# Tuning a minibinder against a DUF4258 protein

The target is a DUF4258 domain-containing protein.

Target sequence: MTDRRIIFRVHTIQRMFERRISAENVRQVLQSGEMIEDYSDDMPHPGGLILGRRGNRPLHVVMAENTKDDELVVITVYEPDPAQWKSGFRDRKE

Starting minibinder sequence: NNGMTPEERVAFLRETIIFAEADPKFLIQLDAAYEKYKNGEISEDEFVARFNKVFSDLLAWLAQ

Predicted complex (target, then binder):
């Protein structure tokens, strides 16, 4: 189990409420999910897109690492749209 | 109203308040509204209005 502190931003909390995504759903994705895109070259901090699941439904979490304070910052959370993602939700459609 | 039950709303906001380590007043306000709803003292619509106020106040508190 990771002990790193997970920080949710206000707009992320609002989105989680609208989509019925709990903080525990996000924690489990961060613990057991798969990084499917690495954004570290495009951001001031290491970060990426993590694929996990809530029950049988896919969940994407965009996160960044605040290495100075040993924290994970949750930037956004969503259920991937099959119009945008190939089956399995690991690869984007062209 | 996004189709969530009062029970689902309480579960979400309680978890958020605890996870954020927010001021205990938010739990007190939430629990009071829910108890009144369970006791039949206020309607579901009134509970949702009170829930929304607590949620909005929490978000404002977090933004400071």
């Amino acid at each position: 189990m990771t002990d790193r502190r997970i920080i949710f931003r206000v707009h992320t909390i609002q989105r989680m409420f609208e989509r019925r995504i709990s903080a525990e759903n996000v924690r489990q994705v961060l613990q057991s999910g798969e990084m499917i895109e690495d954004y570290s070259d495009d951001m001031p901090h290491p970060g990426g897109l993590i694929l996990g699941r809530r029950g049988n439904r896919p969940l994407h979490v965009v996160m960044a690492e605040n290495t100075k304070d040993d924290e994970l910052v949750v930037i956004t959370v969503y259920e991937p749209d099959p119009a945008q993602w190939k089956s399995g939700f690991r690869d984007r459609k062209e | 109203n996004n189709g969530m039950t009062p029970e689902e709303r309480v579960a979400f906001l309680r978890e958020t308040i605890i996870f954020a380590e927010a001021d205990p007043k938010f739990l007190i306000q939430l629990d009071a509204a829910y108890e009144k709803y369970k006791n039949g003292e206020i309607s579901e619509d009134e509970f949702v209005a009170r829930f929304n106020k607590v949620f909005s106040d929490l978000l404002a508190w977090l933004a400071q």

Every structure and binding outcome here comes from a computed prediction, not a measurement.

## 1. What does E15→D + A20→Q do in the binder's first helix?

Prediction: The modelled interface is about as good as before. The shorter D15 keeps E15's packing and hydrogen bond at target A23 and also bonds to the backbone of target E24. Where A20 had no steady contact, Q20 hydrogen-bonds to the backbone of target I6. The extra bonds bring no clear gain, and the starting design remains the parent sequence.

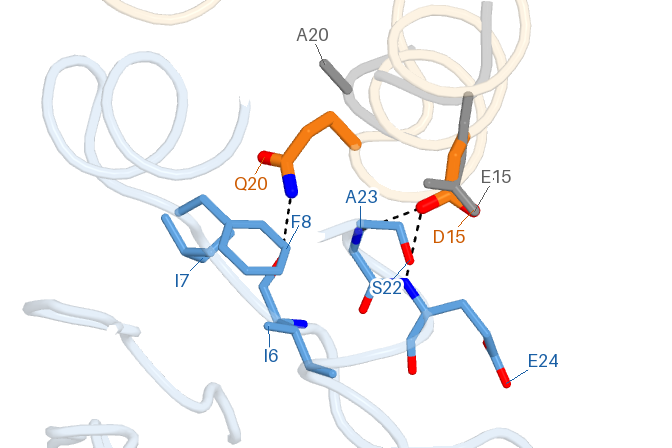
E15→D + A20→Q near target I6, F8, A23 and E24, with old side chains gray, new ones orange and target residues blue. In every panel, a dashed line is a polar contact in that particular model; a bond that most other predictions lack is treated as absent in the text.

## 2. How does F55→Y fare in the third helix?

Prediction: Predicted affinity falls. Binder F55 rests against target I13 and F17, whereas the tyrosine variant cannot be placed reliably. Its added hydroxyl may be unwelcome on this nonpolar patch, and F55 stays.

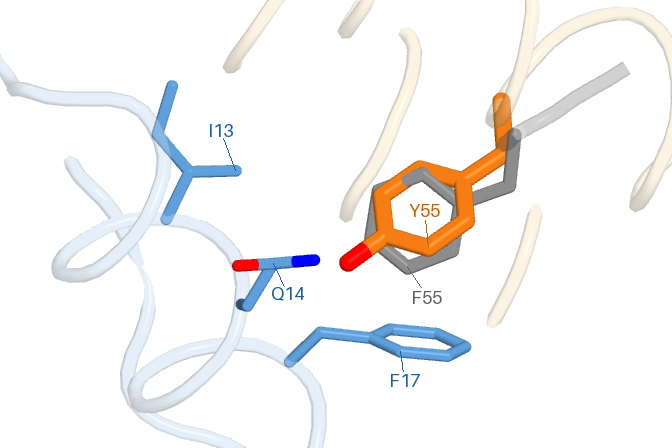
F55→Y beside target I13, Q14 and F17.

## 3. What about F55→K + L58→F in the same helix?

Prediction: The modelled interface deteriorates sharply, leaving no dependable bound structure. Lysine puts a charge where F55 met target I13 and F17, while phenylalanine replaces a leucine with no steady contact. Burying that charge is a plausible cost, though the mutations are not separated here.

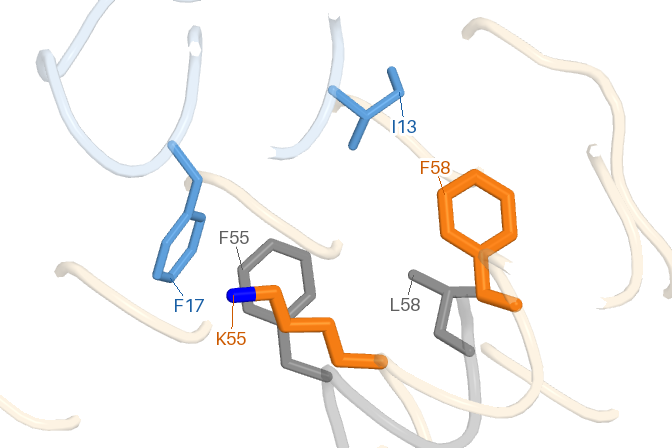
F55→K + L58→F with target I13 and F17.

## 4. What follows from F19→M in the first helix?

Prediction: Predicted affinity rises, and M19 enters the parent sequence. Both side chains touch target I6, F8, A23 and R27, so the contacts alone do not explain the gain. Flexible methionine may settle among them more easily than a rigid ring.

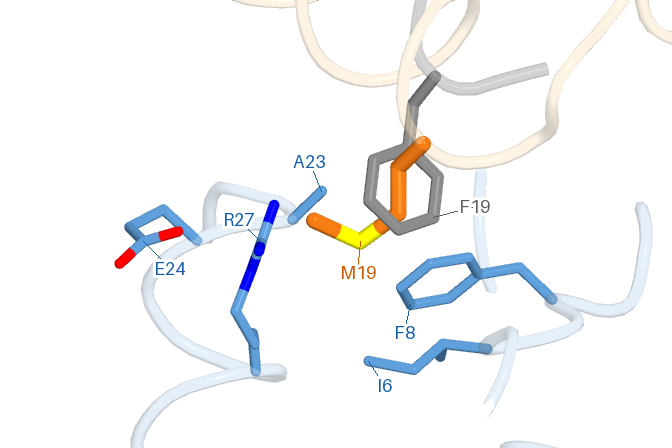
F19→M among target I6, F8, A23 and R27.

## 5. How does E15→Y + A63→Y affect the design?

Prediction: Computed affinity drops steeply. In this parent, binder E15 hydrogen-bonds to the backbone of target E24, and A63, at the end of the third helix, grazes target V10. The bulky rings may crowd these sites, but the variant's placement is too uncertain to tell.

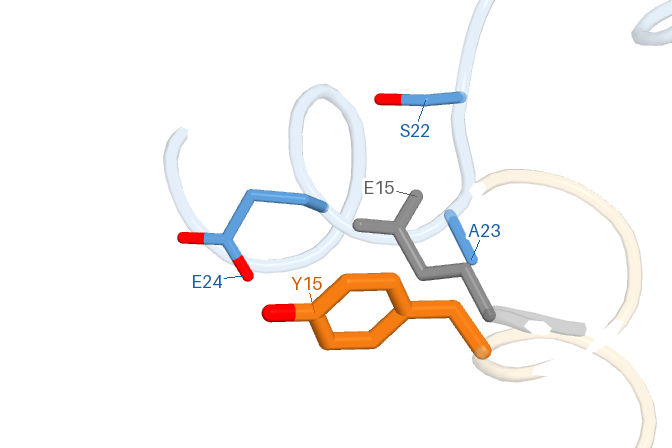
E15→Y next to target S22, A23 and E24.

## 6. What does M4→L do in the binder's opening loop?

Prediction: The modelled interface deteriorates. Leucine still lies against target F17 and R20, as methionine did, but elsewhere binder M19 loses contact with target I6. The shorter, branched side chain may shift how the whole binder sits. M4 is retained.

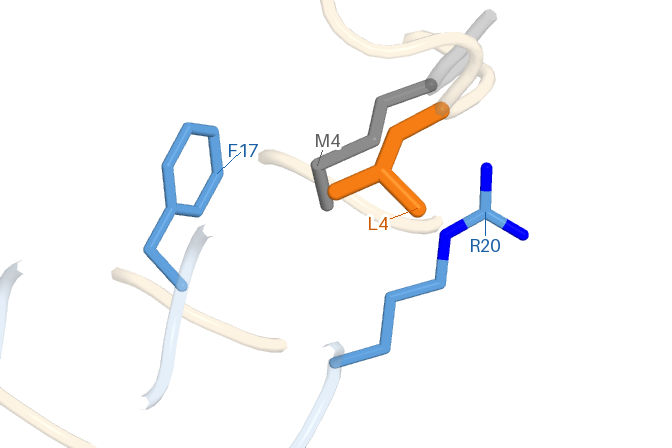
M4→L beside target F17 and R20.

## 7. What happens with R9→W + E21→W?

Prediction: Expected affinity falls a long way, and no reliable complex emerges. Binder R9, in the first helix, only brushed target F17, while E21, in the following loop, formed a salt bridge with target R5. Tryptophan cannot supply that charge pairing, and its bulk at either site could also matter.

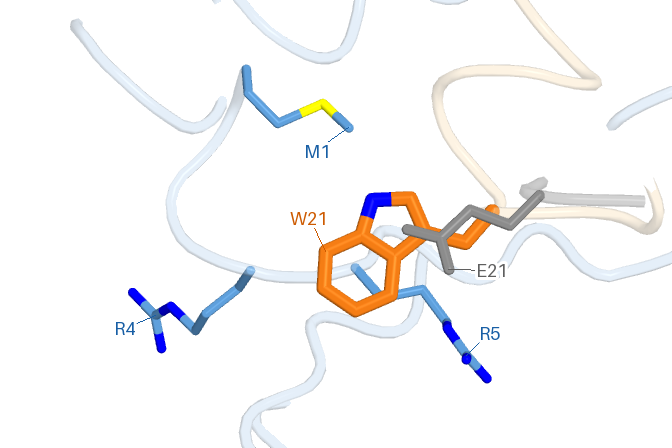
E21→W near target M1, R4 and R5.

## 8. Where does F12→Y + L59→Q lead?

Prediction: The result is a much poorer modelled interface, with no trustworthy binding arrangement. Binder F12, in the first helix, contacted target I13, M16 and F17; L59, in the third, met target V10, I13 and Q14. Both mutations add polar groups to largely hydrophobic contacts, so either could be responsible.

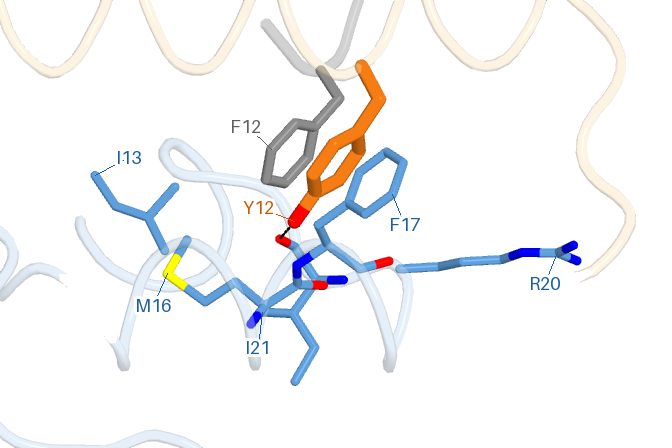
F12→Y with target I13, M16 and F17.

## 9. How does the binder respond to E15→V + L62→F?

Prediction: Predicted affinity falls sharply. Valine's side chain cannot reproduce E15's hydrogen bond to the backbone of target E24. In the third helix, phenylalanine adds bulk where L62 lightly touched target V10 and I13. Without a dependable structure for the variant, the cause stays open.

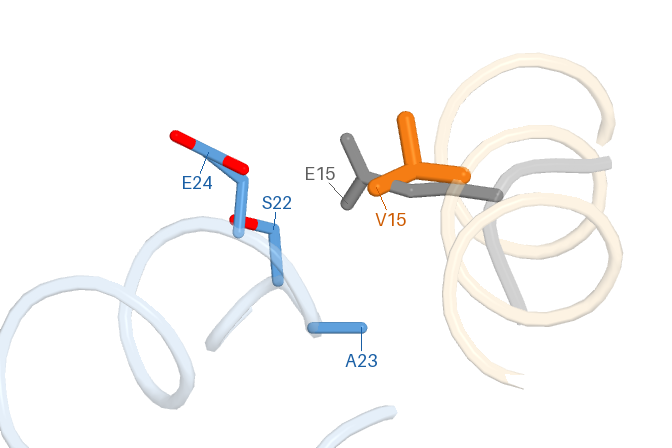
E15→V alongside target S22, A23 and E24.

## 10. What does F12→V do by itself?

Prediction: The modelled interface deteriorates severely, and the binder's position becomes uncertain. Valine is hydrophobic too, but probably too short to span target I13, M16 and F17 as the phenyl ring does. Hydrophobicity alone seems insufficient here.

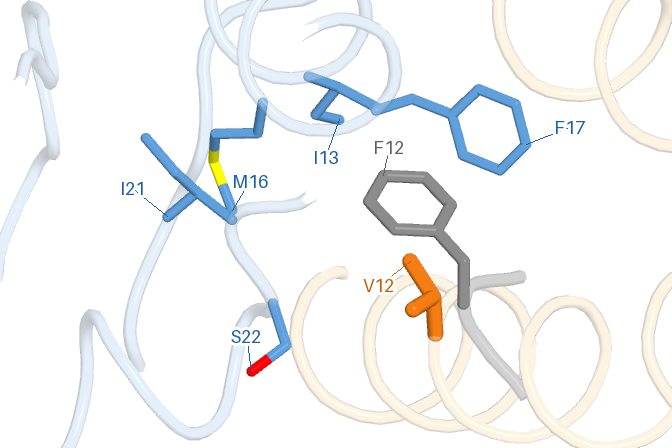
F12→V near target I13, M16 and F17.

## 11. What comes of A11→K + A20→Q in the first helix?

Prediction: Predicted affinity rises greatly, and both mutations join the parent sequence. Neither alanine nor lysine at binder position 11 makes a steady target contact. Q20, unlike A20, packs against target F8, hydrogen-bonds to the backbone of target I6 and F8, and makes a backbone hydrogen bond to target R5.

Glutamine's amide can both donate and accept hydrogen bonds, which suits exposed backbone. Yet variant 1 also carried Q20 without a gain, so its value may depend on the surrounding sequence, and K11 may contribute.

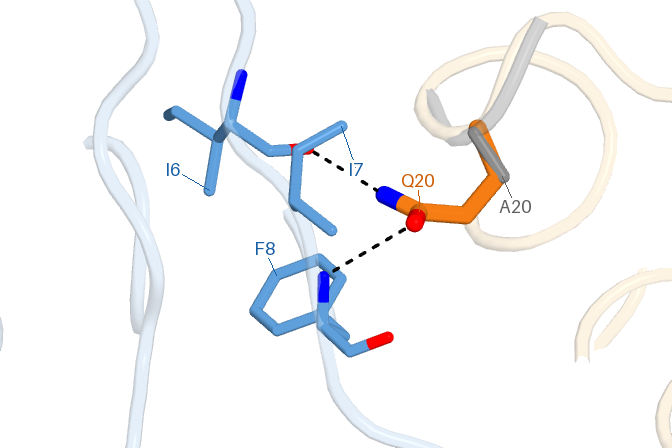
A20→Q beside target I6, I7 and F8.

## 12. How does E21→Q + L59→W turn out?

Prediction: Modelled affinity drops heavily, with no convincing bound position. Binder E21 only skims target R5 in this parent, whereas L59 sits against target V10, I13 and Q14. An oversized tryptophan is therefore the likelier cause, although the pair cannot prove it.

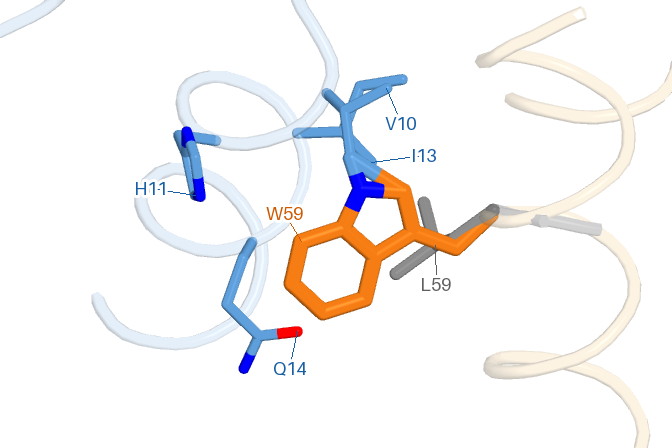
L59→W with target V10, I13 and Q14.

## 13. What is the effect of E35→A + L58→F?

Prediction: The modelled interface improves, and the parent sequence takes both mutations. Binder position 35, in the second helix, has no steady target contact before or after. F58 reaches target I13, which L58 did not hold, and binder L62 now packs against target V10, although E15 loses its bond to target E24.

Broader hydrophobic coverage could explain the gain, but E35→A may share the credit. The result also points toward K55 as the problem in variant 3.

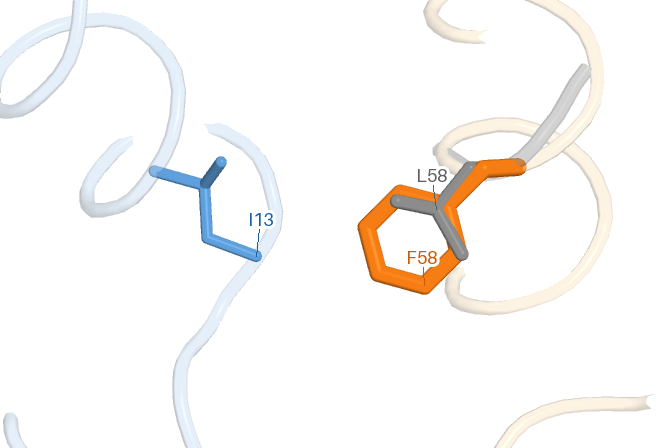
L58→F next to target I13.

## 14. What does E21→Q do alone?

Prediction: Predicted affinity holds roughly steady, so the parent keeps E21. Glutamine packs against target R5 where glutamate just grazed it. The loop's negative charge appears dispensable in this parent, which supports blaming W59 in variant 12.

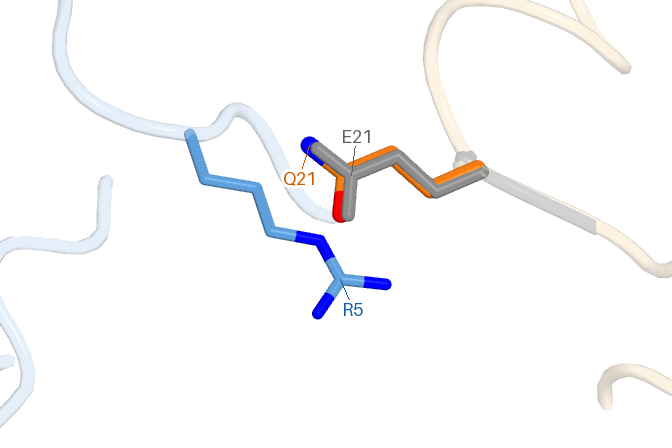
E21→Q beside target R5.

## 15. How about F12→Y + E21→D?

Prediction: The modelled interface deteriorates greatly. Binder D21, like E21, hardly meets target R5. Y12 keeps F12's contacts with target F17 and S22 but trades target I13 and M16 for R20 and I21, hydrogen-bonding to the R20 backbone. The hydroxyl may draw the ring off its hydrophobic seat, though D21's role is not isolated.

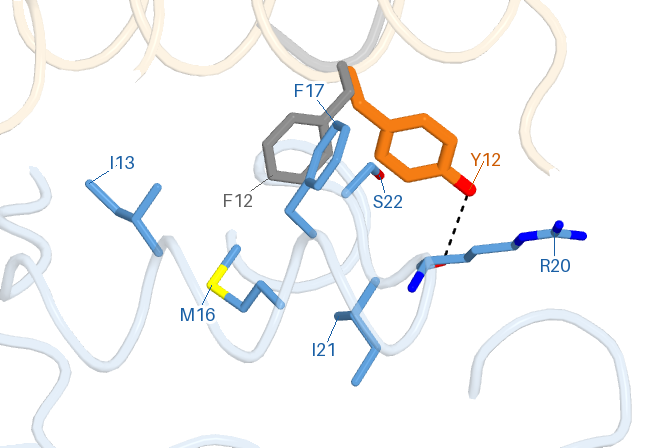
F12→Y among target I13, M16, F17, R20, I21 and S22.

## 16. What happens with Q20→F in the first helix?

Prediction: Computed affinity plunges, and the binder can no longer be placed with confidence. A phenyl ring cannot replace glutamine's hydrogen bonds to the backbone of target I6 and F8, and it may also be too bulky here.

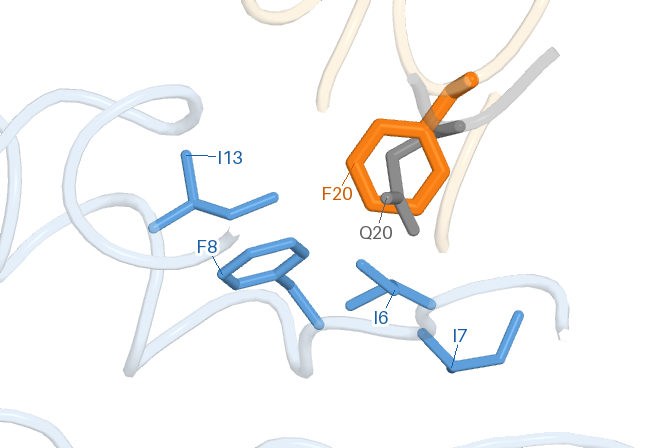
Q20→F near target I6, I7, F8 and I13.

## 17. What does L59→F do in the third helix?

Prediction: There is a large fall in predicted affinity. Phenylalanine touches target V10, I13 and Q14 just as leucine did, so the contacts leave the loss unexplained. Together with the tryptophan variant, it suggests that aromatic rings fit this site poorly.

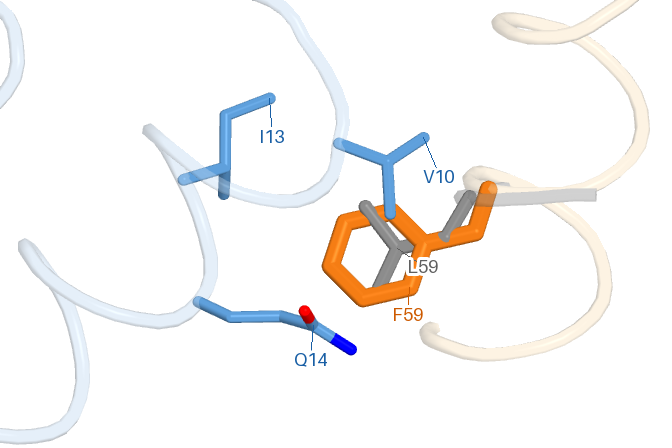
L59→F beside target V10, I13 and Q14.

## What this target wants from a binder

The best design is variant 13, carrying A11→K + F19→M + A20→Q + E35→A + L58→F. Its interface is confidently modelled, and its predicted affinity is far above that of the starting design.

Final sequence: NNGMTPEERVKFLRETIIMQEADPKFLIQLDAAYAKYKNGEISEDEFVARFNKVFSDFLAWLAQ

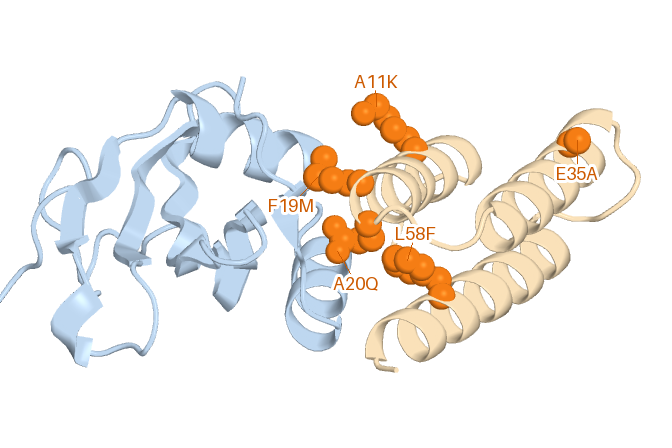
The final complex, with the target pale blue, the binder pale orange and side chains that differ from the start as orange spheres.

The predictions favor well-fitted hydrophobic cover for the target helix bearing V10, I13, M16 and F17. Binder F12, F51, F55 and L59 supply it, with M4, F58 and L62 extending the patch. Shape matters: phenylalanine is preferred to valine at binder position 12, leucine to phenylalanine at 59, and methionine to leucine at 4.

Near target I6 and F8, they favor flexible methionine at binder position 19 and hydrogen-bonding glutamine at 20. Binder N2 and G3 add backbone hydrogen bonds to target R20, while binder position 21 accepts glutamate or glutamine.

They argue against aromatic rings at binder positions 20 and 59, a small side chain at 12, and a hydroxyl at 55. Polar groups at 12 or 59, a charge at 55, and valine or tyrosine at 15 also look unfavorable, though that evidence comes only from paired mutations.